Biochemist: The site on this DUF3168 domain-containing protein mixes greasy side chains with charged ones, across helices, strands and loops. How does a small binder cover the first kind without stranding the second?

The target sequence is MKNILIDIYELLIHDPFITEHVANRIKFDVYPEPGNIALPYIVMSEIDDTLPTEYADNDNLALSYLVQIDVYVPLKSSTQPRELCADLSYHISRLLKDNLGMANTSNSQPEYSDEFQVYRRAKRYEGIFYRNEIMNN

The starting minibinder, 72 residues long, is GEEERRRAELRRRMRRYFEETGRENGLPPLGEEFVEEQERYVKNFDTLEEQRGFLKVLQKAFARLIAAALAQ

Folding the sequences together gives this model.
């Protein structure tokens, strides 16, 4: 069974830069209350993931995946938390492009929550998978 | 513990869902490798909410498998 979020998780959990800062704090489809985690963490989710994409002639089925990855860096978790948040987010975009062929298609505005003292960056990524990749996994 | 019982219940519900929905749509039953992969990830989550988030991810992947199987 093809599962893009699992594929992304495996890339992140085996990457030295990600694990140095985030360890195993990589969440699926759940956003912890920002004040409850004092160290950098990642949240992954899928957007519009239940609809098939139109397929080309000759019976090619292509399914579009739109994934959002949020990086959170609490203010006191780093000497340069704003920069670390940007660096982690950029590094993830390179991992996804280089290893999964997924392109960063949009970015949220960088934000800082003064109430929770946390920096956040979100990026969205698009991939297309064919029926044989989904069926044969 | 109570948490361990809840995790086991969630796994049973998800397995039932995959088996019943897969059968209704002509998909093969879940393989042993799929079960082992789920168990590997379940132990890495700190809360039931995180475990439920992971299970939702599996449901979405399965829905795509069904959609791919139904498209002719």
């Amino acid at each position: 069974m093809k599962n893009i979020l699992i594929d992304i998780y495996e890339l992140l959990i085996h990457d030295p830069f990600i694990t140095e800062h985030v360890a195993n704090r990589i969440k699926f489809d759940v956003y912890p209350e920002p004040g409850n985690i004092a160290l950098p963490y990642i949240v992954m989710s899928e957007i519009d993931d239940t609809l098939p994409t139109e397929y080309a002639d000759n019976d090619n089925l292509a399914l579009s995946y739109l994934v959002q990855i949020d990086v959170y860096v609490p203010l006191k978790s780093s000497t340069q938390p704003r920069e670390l948040c940007a660096d982690l987010s950029y590094h993830i975009s390179r991992l996804l492009k280089d290893n999964l062929g997924m392109a960063n298609t949009s970015n949220s505005q960088p934000e800082y929550s003064d109430e929770f003292q946390v920096y956040r960056r979100a990026k969205r990524y698009e991939g297309i998978f064919y029926r044989n990749e989904i069926m044969n996994n | 513990g109570e948490e361990e019982r809840r995790r086991a219940e969630l796994r049973r519900r998800m397995r039932r869902y995959f088996e019943e929905t897969g059968r209704e749509n002509g998909l093969p039953p879940l393989g042993e490798e799929f079960v082992e992969e789920q168990e590997r990830y379940v132990k890495n989550f700190d809360t039931l909410e995180e475990q439920r988030g992971f299970l939702k991810v599996l449901q979405k992947a399965f829905a795509r498998l069904i959609a791919a199987a139904l498209a002719q």

Structural biologist: It starts with helices 2 and 3 against the site. All structures here are computed, and so is every verdict on whether a change helps binding, hurts it or leaves it alone.

Biochemist: What happens in the first round, with F34H, G53F, F54Y and A61L?

Structural biologist: The variant scores below the parent sequence and has no reliable pose. Binder F54 lay against target I6 and F28, and G53 and A61 sat near the target surface. Added bulk or polarity may fit badly, but no single substitution can be blamed.

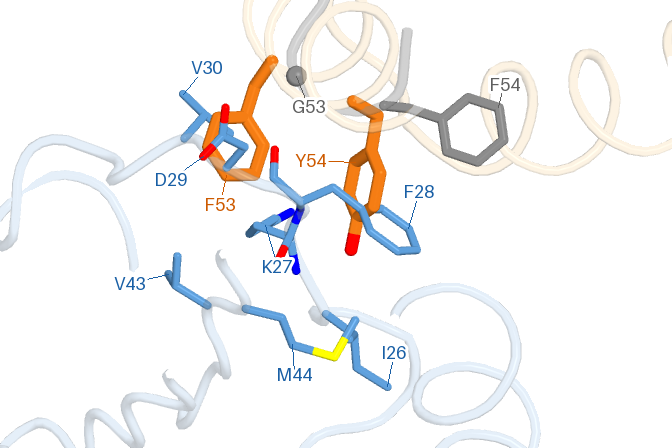
G53F and F54Y laid onto the parent pose near target K27, F28 and D29, with old side chains gray, new ones orange and target residues blue. Here and below, any dashes link polar atoms that lie close in one sampled model; a bond that most other predictions lack is treated as absent in the text.

Biochemist: And Y41D, V57Q, R64K and A68E?

Structural biologist: They are predicted to be deleterious, and the pose is uncertain. Polar groups replace binder Y41 and V57, which covered hydrophobic target residues. Lysine may also struggle to copy binder R64's salt bridges to target E46 and D49.

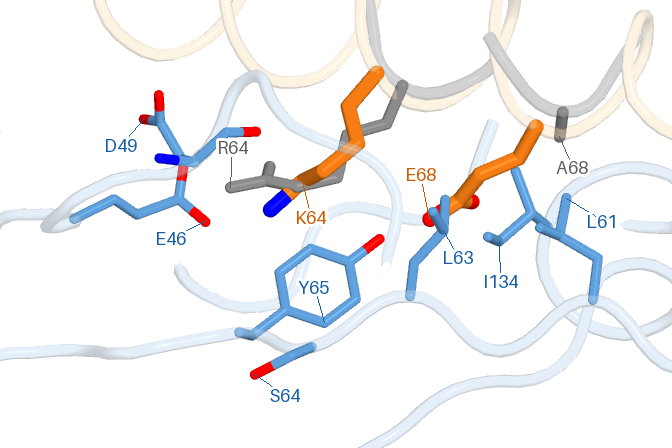
R64K and A68E laid onto the parent pose near target E46, D49, Y65 and I134.

Biochemist: What about Y41I alone?

Structural biologist: It is predicted to be neutral, so the parent sequence stays. The tyrosine touched target I6 and Y9 and hydrogen-bonded to E10. It seems dispensable, though the isoleucine's contacts cannot be assigned with confidence.

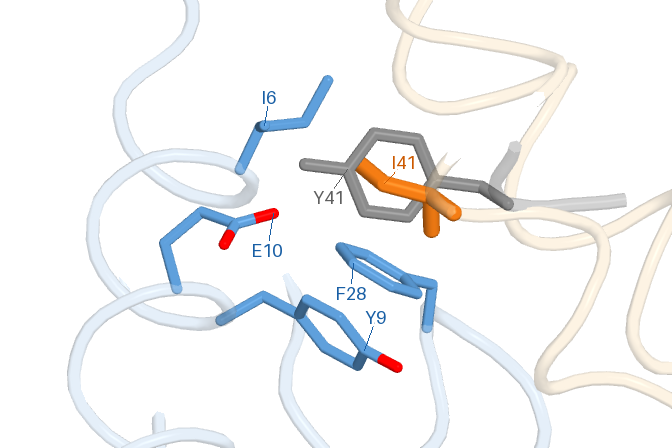
Y41I beside target I6, Y9 and E10.

Biochemist: And Y41I with E37K, F62Y and A68L?

Structural biologist: The modelled interaction gets stronger, and this becomes the parent sequence. Binder L68 keeps alanine's backbone hydrogen bond to target R131 and adds packing against L61, I134 and M135. Binder K37 and Y62 make new contacts with target E10 and M1 respectively, while I41 rests on target Y9. Wider hydrophobic cover and a positive charge beside E10 could both contribute.

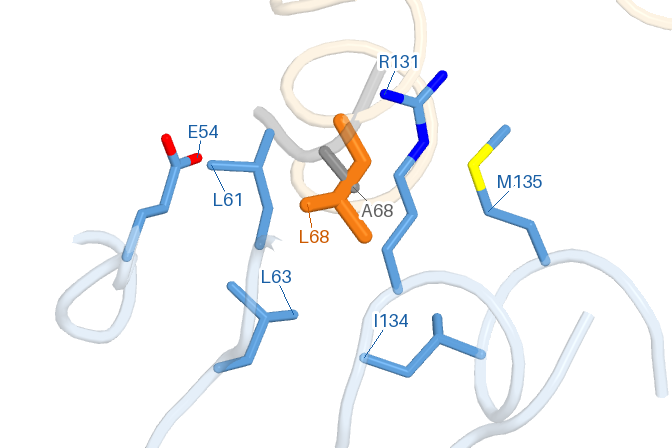
A68L among target L61, R131, I134 and M135.

Biochemist: How do F45I, E50Y, R64N and L68Q fare?

Structural biologist: The variant is far less likely to bind, by the model, and its placement is unresolved. It gives up binder E50's salt bridge to target K27 and R64's to target E46. It also removes the binder ring lying on target F28 and puts an amide in the leucine's greasy patch.

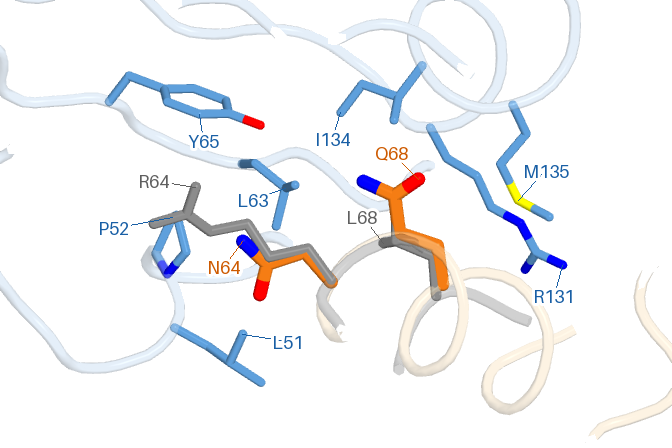
R64N and L68Q laid onto the parent pose near target L63, Y65, I134 and M135.

Biochemist: And I41V, N44Q, E50L and A61K?

Structural biologist: They score far below the parent sequence, without a dependable pose. Leucine cannot pair with target K27, glutamine may overshoot binder N44's hydrogen bond to target Y9, and lysine may crowd target M1 and N3, where the alanine sat.

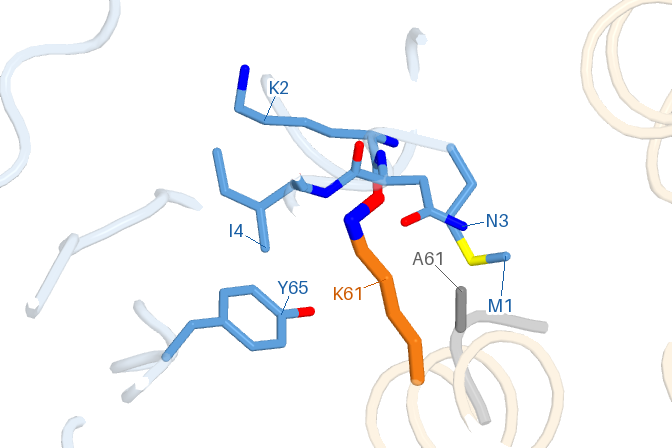
A61K near target M1, K2 and N3.

Biochemist: What do Q38L, E50D, G53S and Y62F do?

Structural biologist: The modelled interaction is about unchanged, and they are not kept. Binder D50 holds the salt bridge to target K27 but loses contact with V30. Binder S53 hydrogen-bonds to the backbone of target F28, and F62 still covers target M1. Gains and losses may cancel.

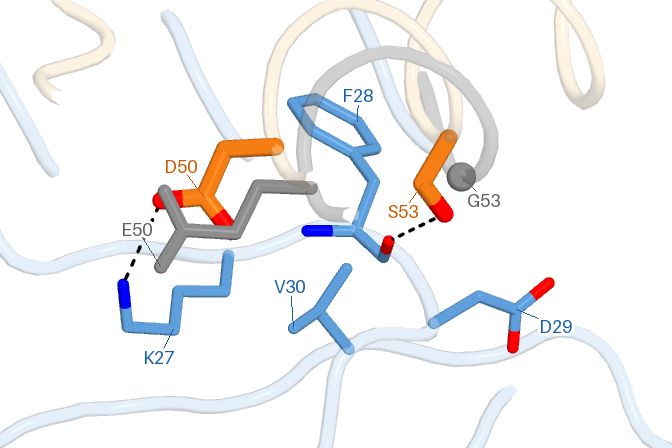
E50D and G53S beside target K27, F28 and V30.

Biochemist: Then N44H, A63I, L68Y and A69Y?

Structural biologist: That set is far inferior by the score, and no clear pose emerges. Two tyrosines may overfill the space by target R131 and M135, and histidine may not reproduce the hydrogen bond to target Y9.

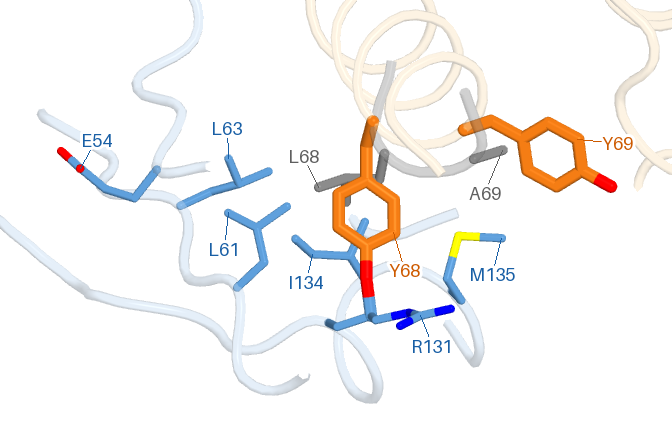
L68Y and A69Y near target R131, I134 and M135.

Biochemist: And A61G by itself?

Structural biologist: It is far more likely to bind, by the model, and is carried forward. The alanine pressed on target M1 and N3, whereas glycine only grazes N3. Binder I41 gains contact with target E10, though several other contacts go. Glycine usually costs helix stability, so I infer that removing the methyl lets helix 3 settle better.

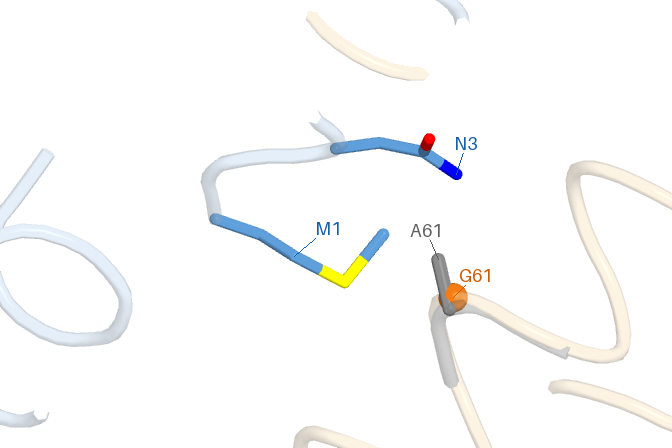
A61G beside target M1 and N3.

Biochemist: What about G61L?

Structural biologist: The modelled interaction gets much weaker, and the pose becomes unreliable. This single substitution supports the idea that there is little room beside target N3.

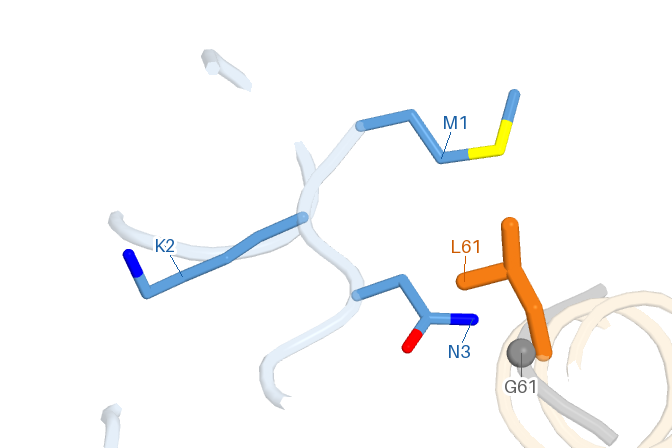
G61L beside target M1, K2 and N3.

Biochemist: How about I41K, E50Y, L68G and A69L?

Structural biologist: They are predicted to be strongly deleterious, with no trustworthy pose. Glycine abandons the hydrophobic patch around target L63 and I134, tyrosine cannot form the salt bridge to target K27, and a charge replaces the isoleucine on target Y9.

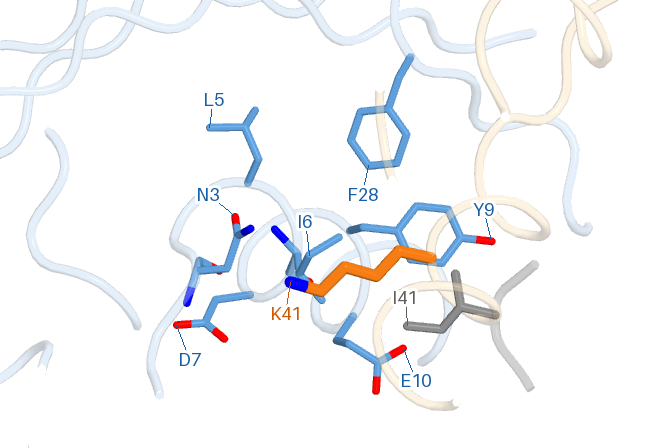
I41K laid onto the parent pose near target I6, Y9 and E10.

Biochemist: And L58D, K60R, L65F and A69S?

Structural biologist: The variant scores far below the parent sequence and cannot be placed with confidence. Binder L58 lay against target I6, where a carboxylate would probably be costly to bury. Phenylalanine may also be too large where binder L65 met target M1.

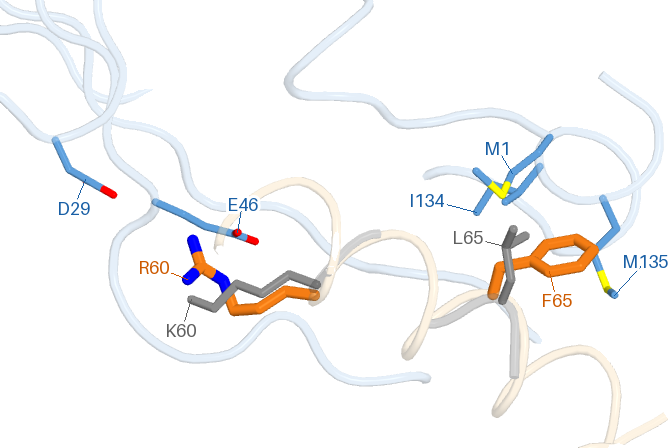
L65F and K60R laid onto the parent pose near target M1, E46 and M135.

Biochemist: What comes of L30V, V35L, L48A and L65N?

Structural biologist: The result is superior by the score and becomes the parent sequence. Binder N65 keeps the contact with target M1 and adds a hydrogen bond to the backbone of K2. Binder N44 and L68 also gain hydrogen bonds, to target N24 and R131 respectively. The other substituted positions make no steady target contact but could affect the fold, so the credit remains shared.

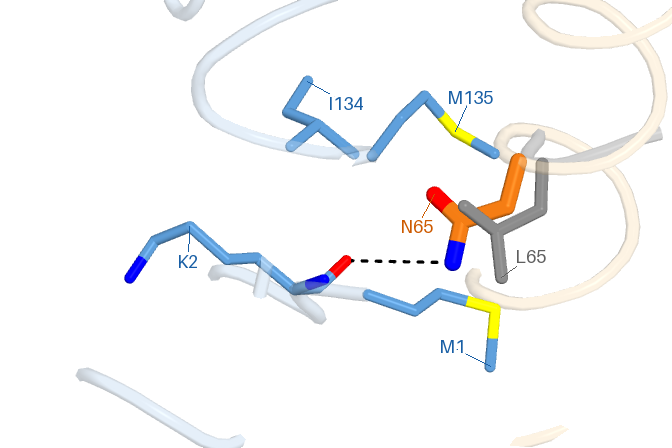
L65N beside target M1 and K2.

Biochemist: And I41Y, N44D, L58I and G61N?

Structural biologist: That variant is far less likely to bind, by the model. Binder Y41 hydrogen-bonds to target E10 and N61 to the backbone of target K2, but D44 loses target N24 and K37 leaves target E10. New hydrogen bonds guarantee nothing, and refilling binder position 61 may be part of the cost.

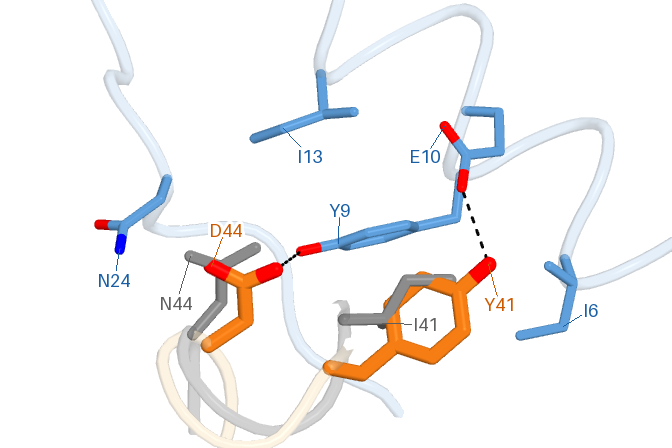
N44D and I41Y near target I6, Y9, E10 and N24.

Biochemist: What does Q38I do alone?

Structural biologist: The modelled interaction gets much weaker. The glutamine only brushed target I6 and the isoleucine makes no steady contact, so local contacts do not explain it. Binder F45, E50 and V57 each lose a partner while F18, P28 and F34 gain one, suggesting a shifted arrangement.

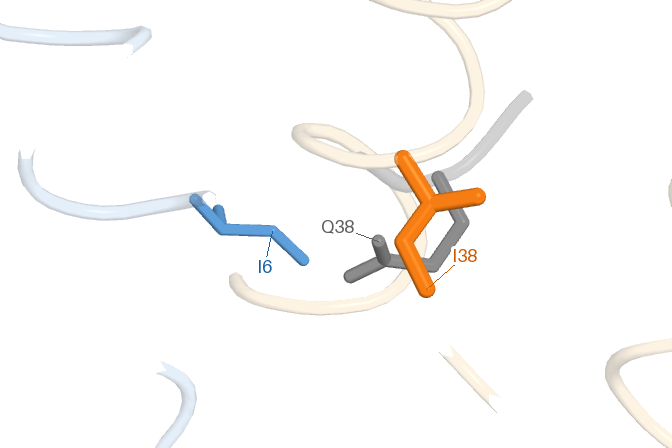
Q38I near target I6.

Biochemist: And R40E, F54Y, L58F and L68P?

Structural biologist: They are predicted to be highly deleterious, leaving the pose in doubt. Reversing binder R40's charge sets an acid against its former salt-bridge partner, target E10. Proline tends to break helices, and both aromatic substitutions alter the packing on target I6.

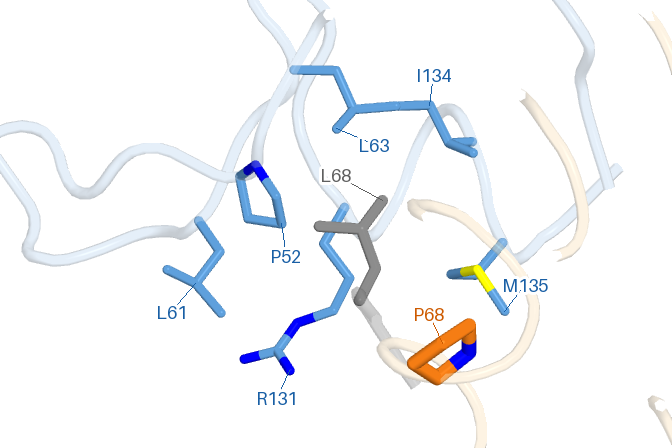
L68P laid onto the parent pose near target P52, L63, R131 and I134.

Biochemist: What about L68Y on its own?

Structural biologist: It is far inferior by the score. Tyrosine keeps the contacts with target L63, R131 and I134, including the backbone hydrogen bond, but loses P52 and M135. The flat ring seems to fit this patch less well than leucine.

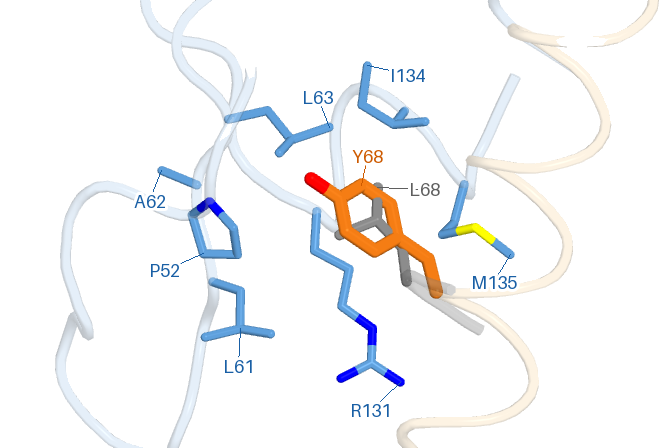
L68Y among target P52, L63, R131, I134 and M135.

Biochemist: Which design comes out best?

Structural biologist: The one from round 13, which scores far above the start and has a confidently predicted interface. It carries L30V, V35L, E37K, Y41I, L48A, A61G, F62Y, L65N and A68L.

Its sequence is GEEERRRAELRRRMRRYFEETGRENGLPPVGEEFLEKQERIVKNFDTAEEQRGFLKVLQKGYARNIALALAQ

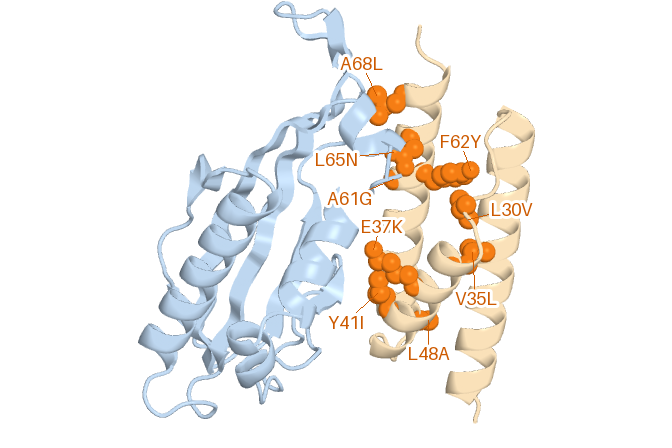
The final complex, with the target pale blue, the binder pale orange and side chains that differ from the start as orange spheres.

Biochemist: So what does this target want from a binder?

Structural biologist: The predictions favor hydrophobic cover for target L5, I6, Y9 and F28, supplied by binder I41, F45, F54, V57 and L58, and a leucine at binder 68 for the patch around target L63, I134 and M135. Around these they favor matched charges: binder K37 and R40 by target E10, an acid at binder 50 for target K27, and binder K60 and R64 for target D49 and E46. Binder N44 and N65 add hydrogen bonds, and Y62 covers target M1. Many of these preferences rest on contacts and grouped substitutions.

The clearest come from single substitutions, which favor glycine at binder 61, leucine over tyrosine at 68 and glutamine over isoleucine at 38. The predictions argue against bulk beside target N3 and, less directly, against broken salt bridges or charges on the hydrophobic patches.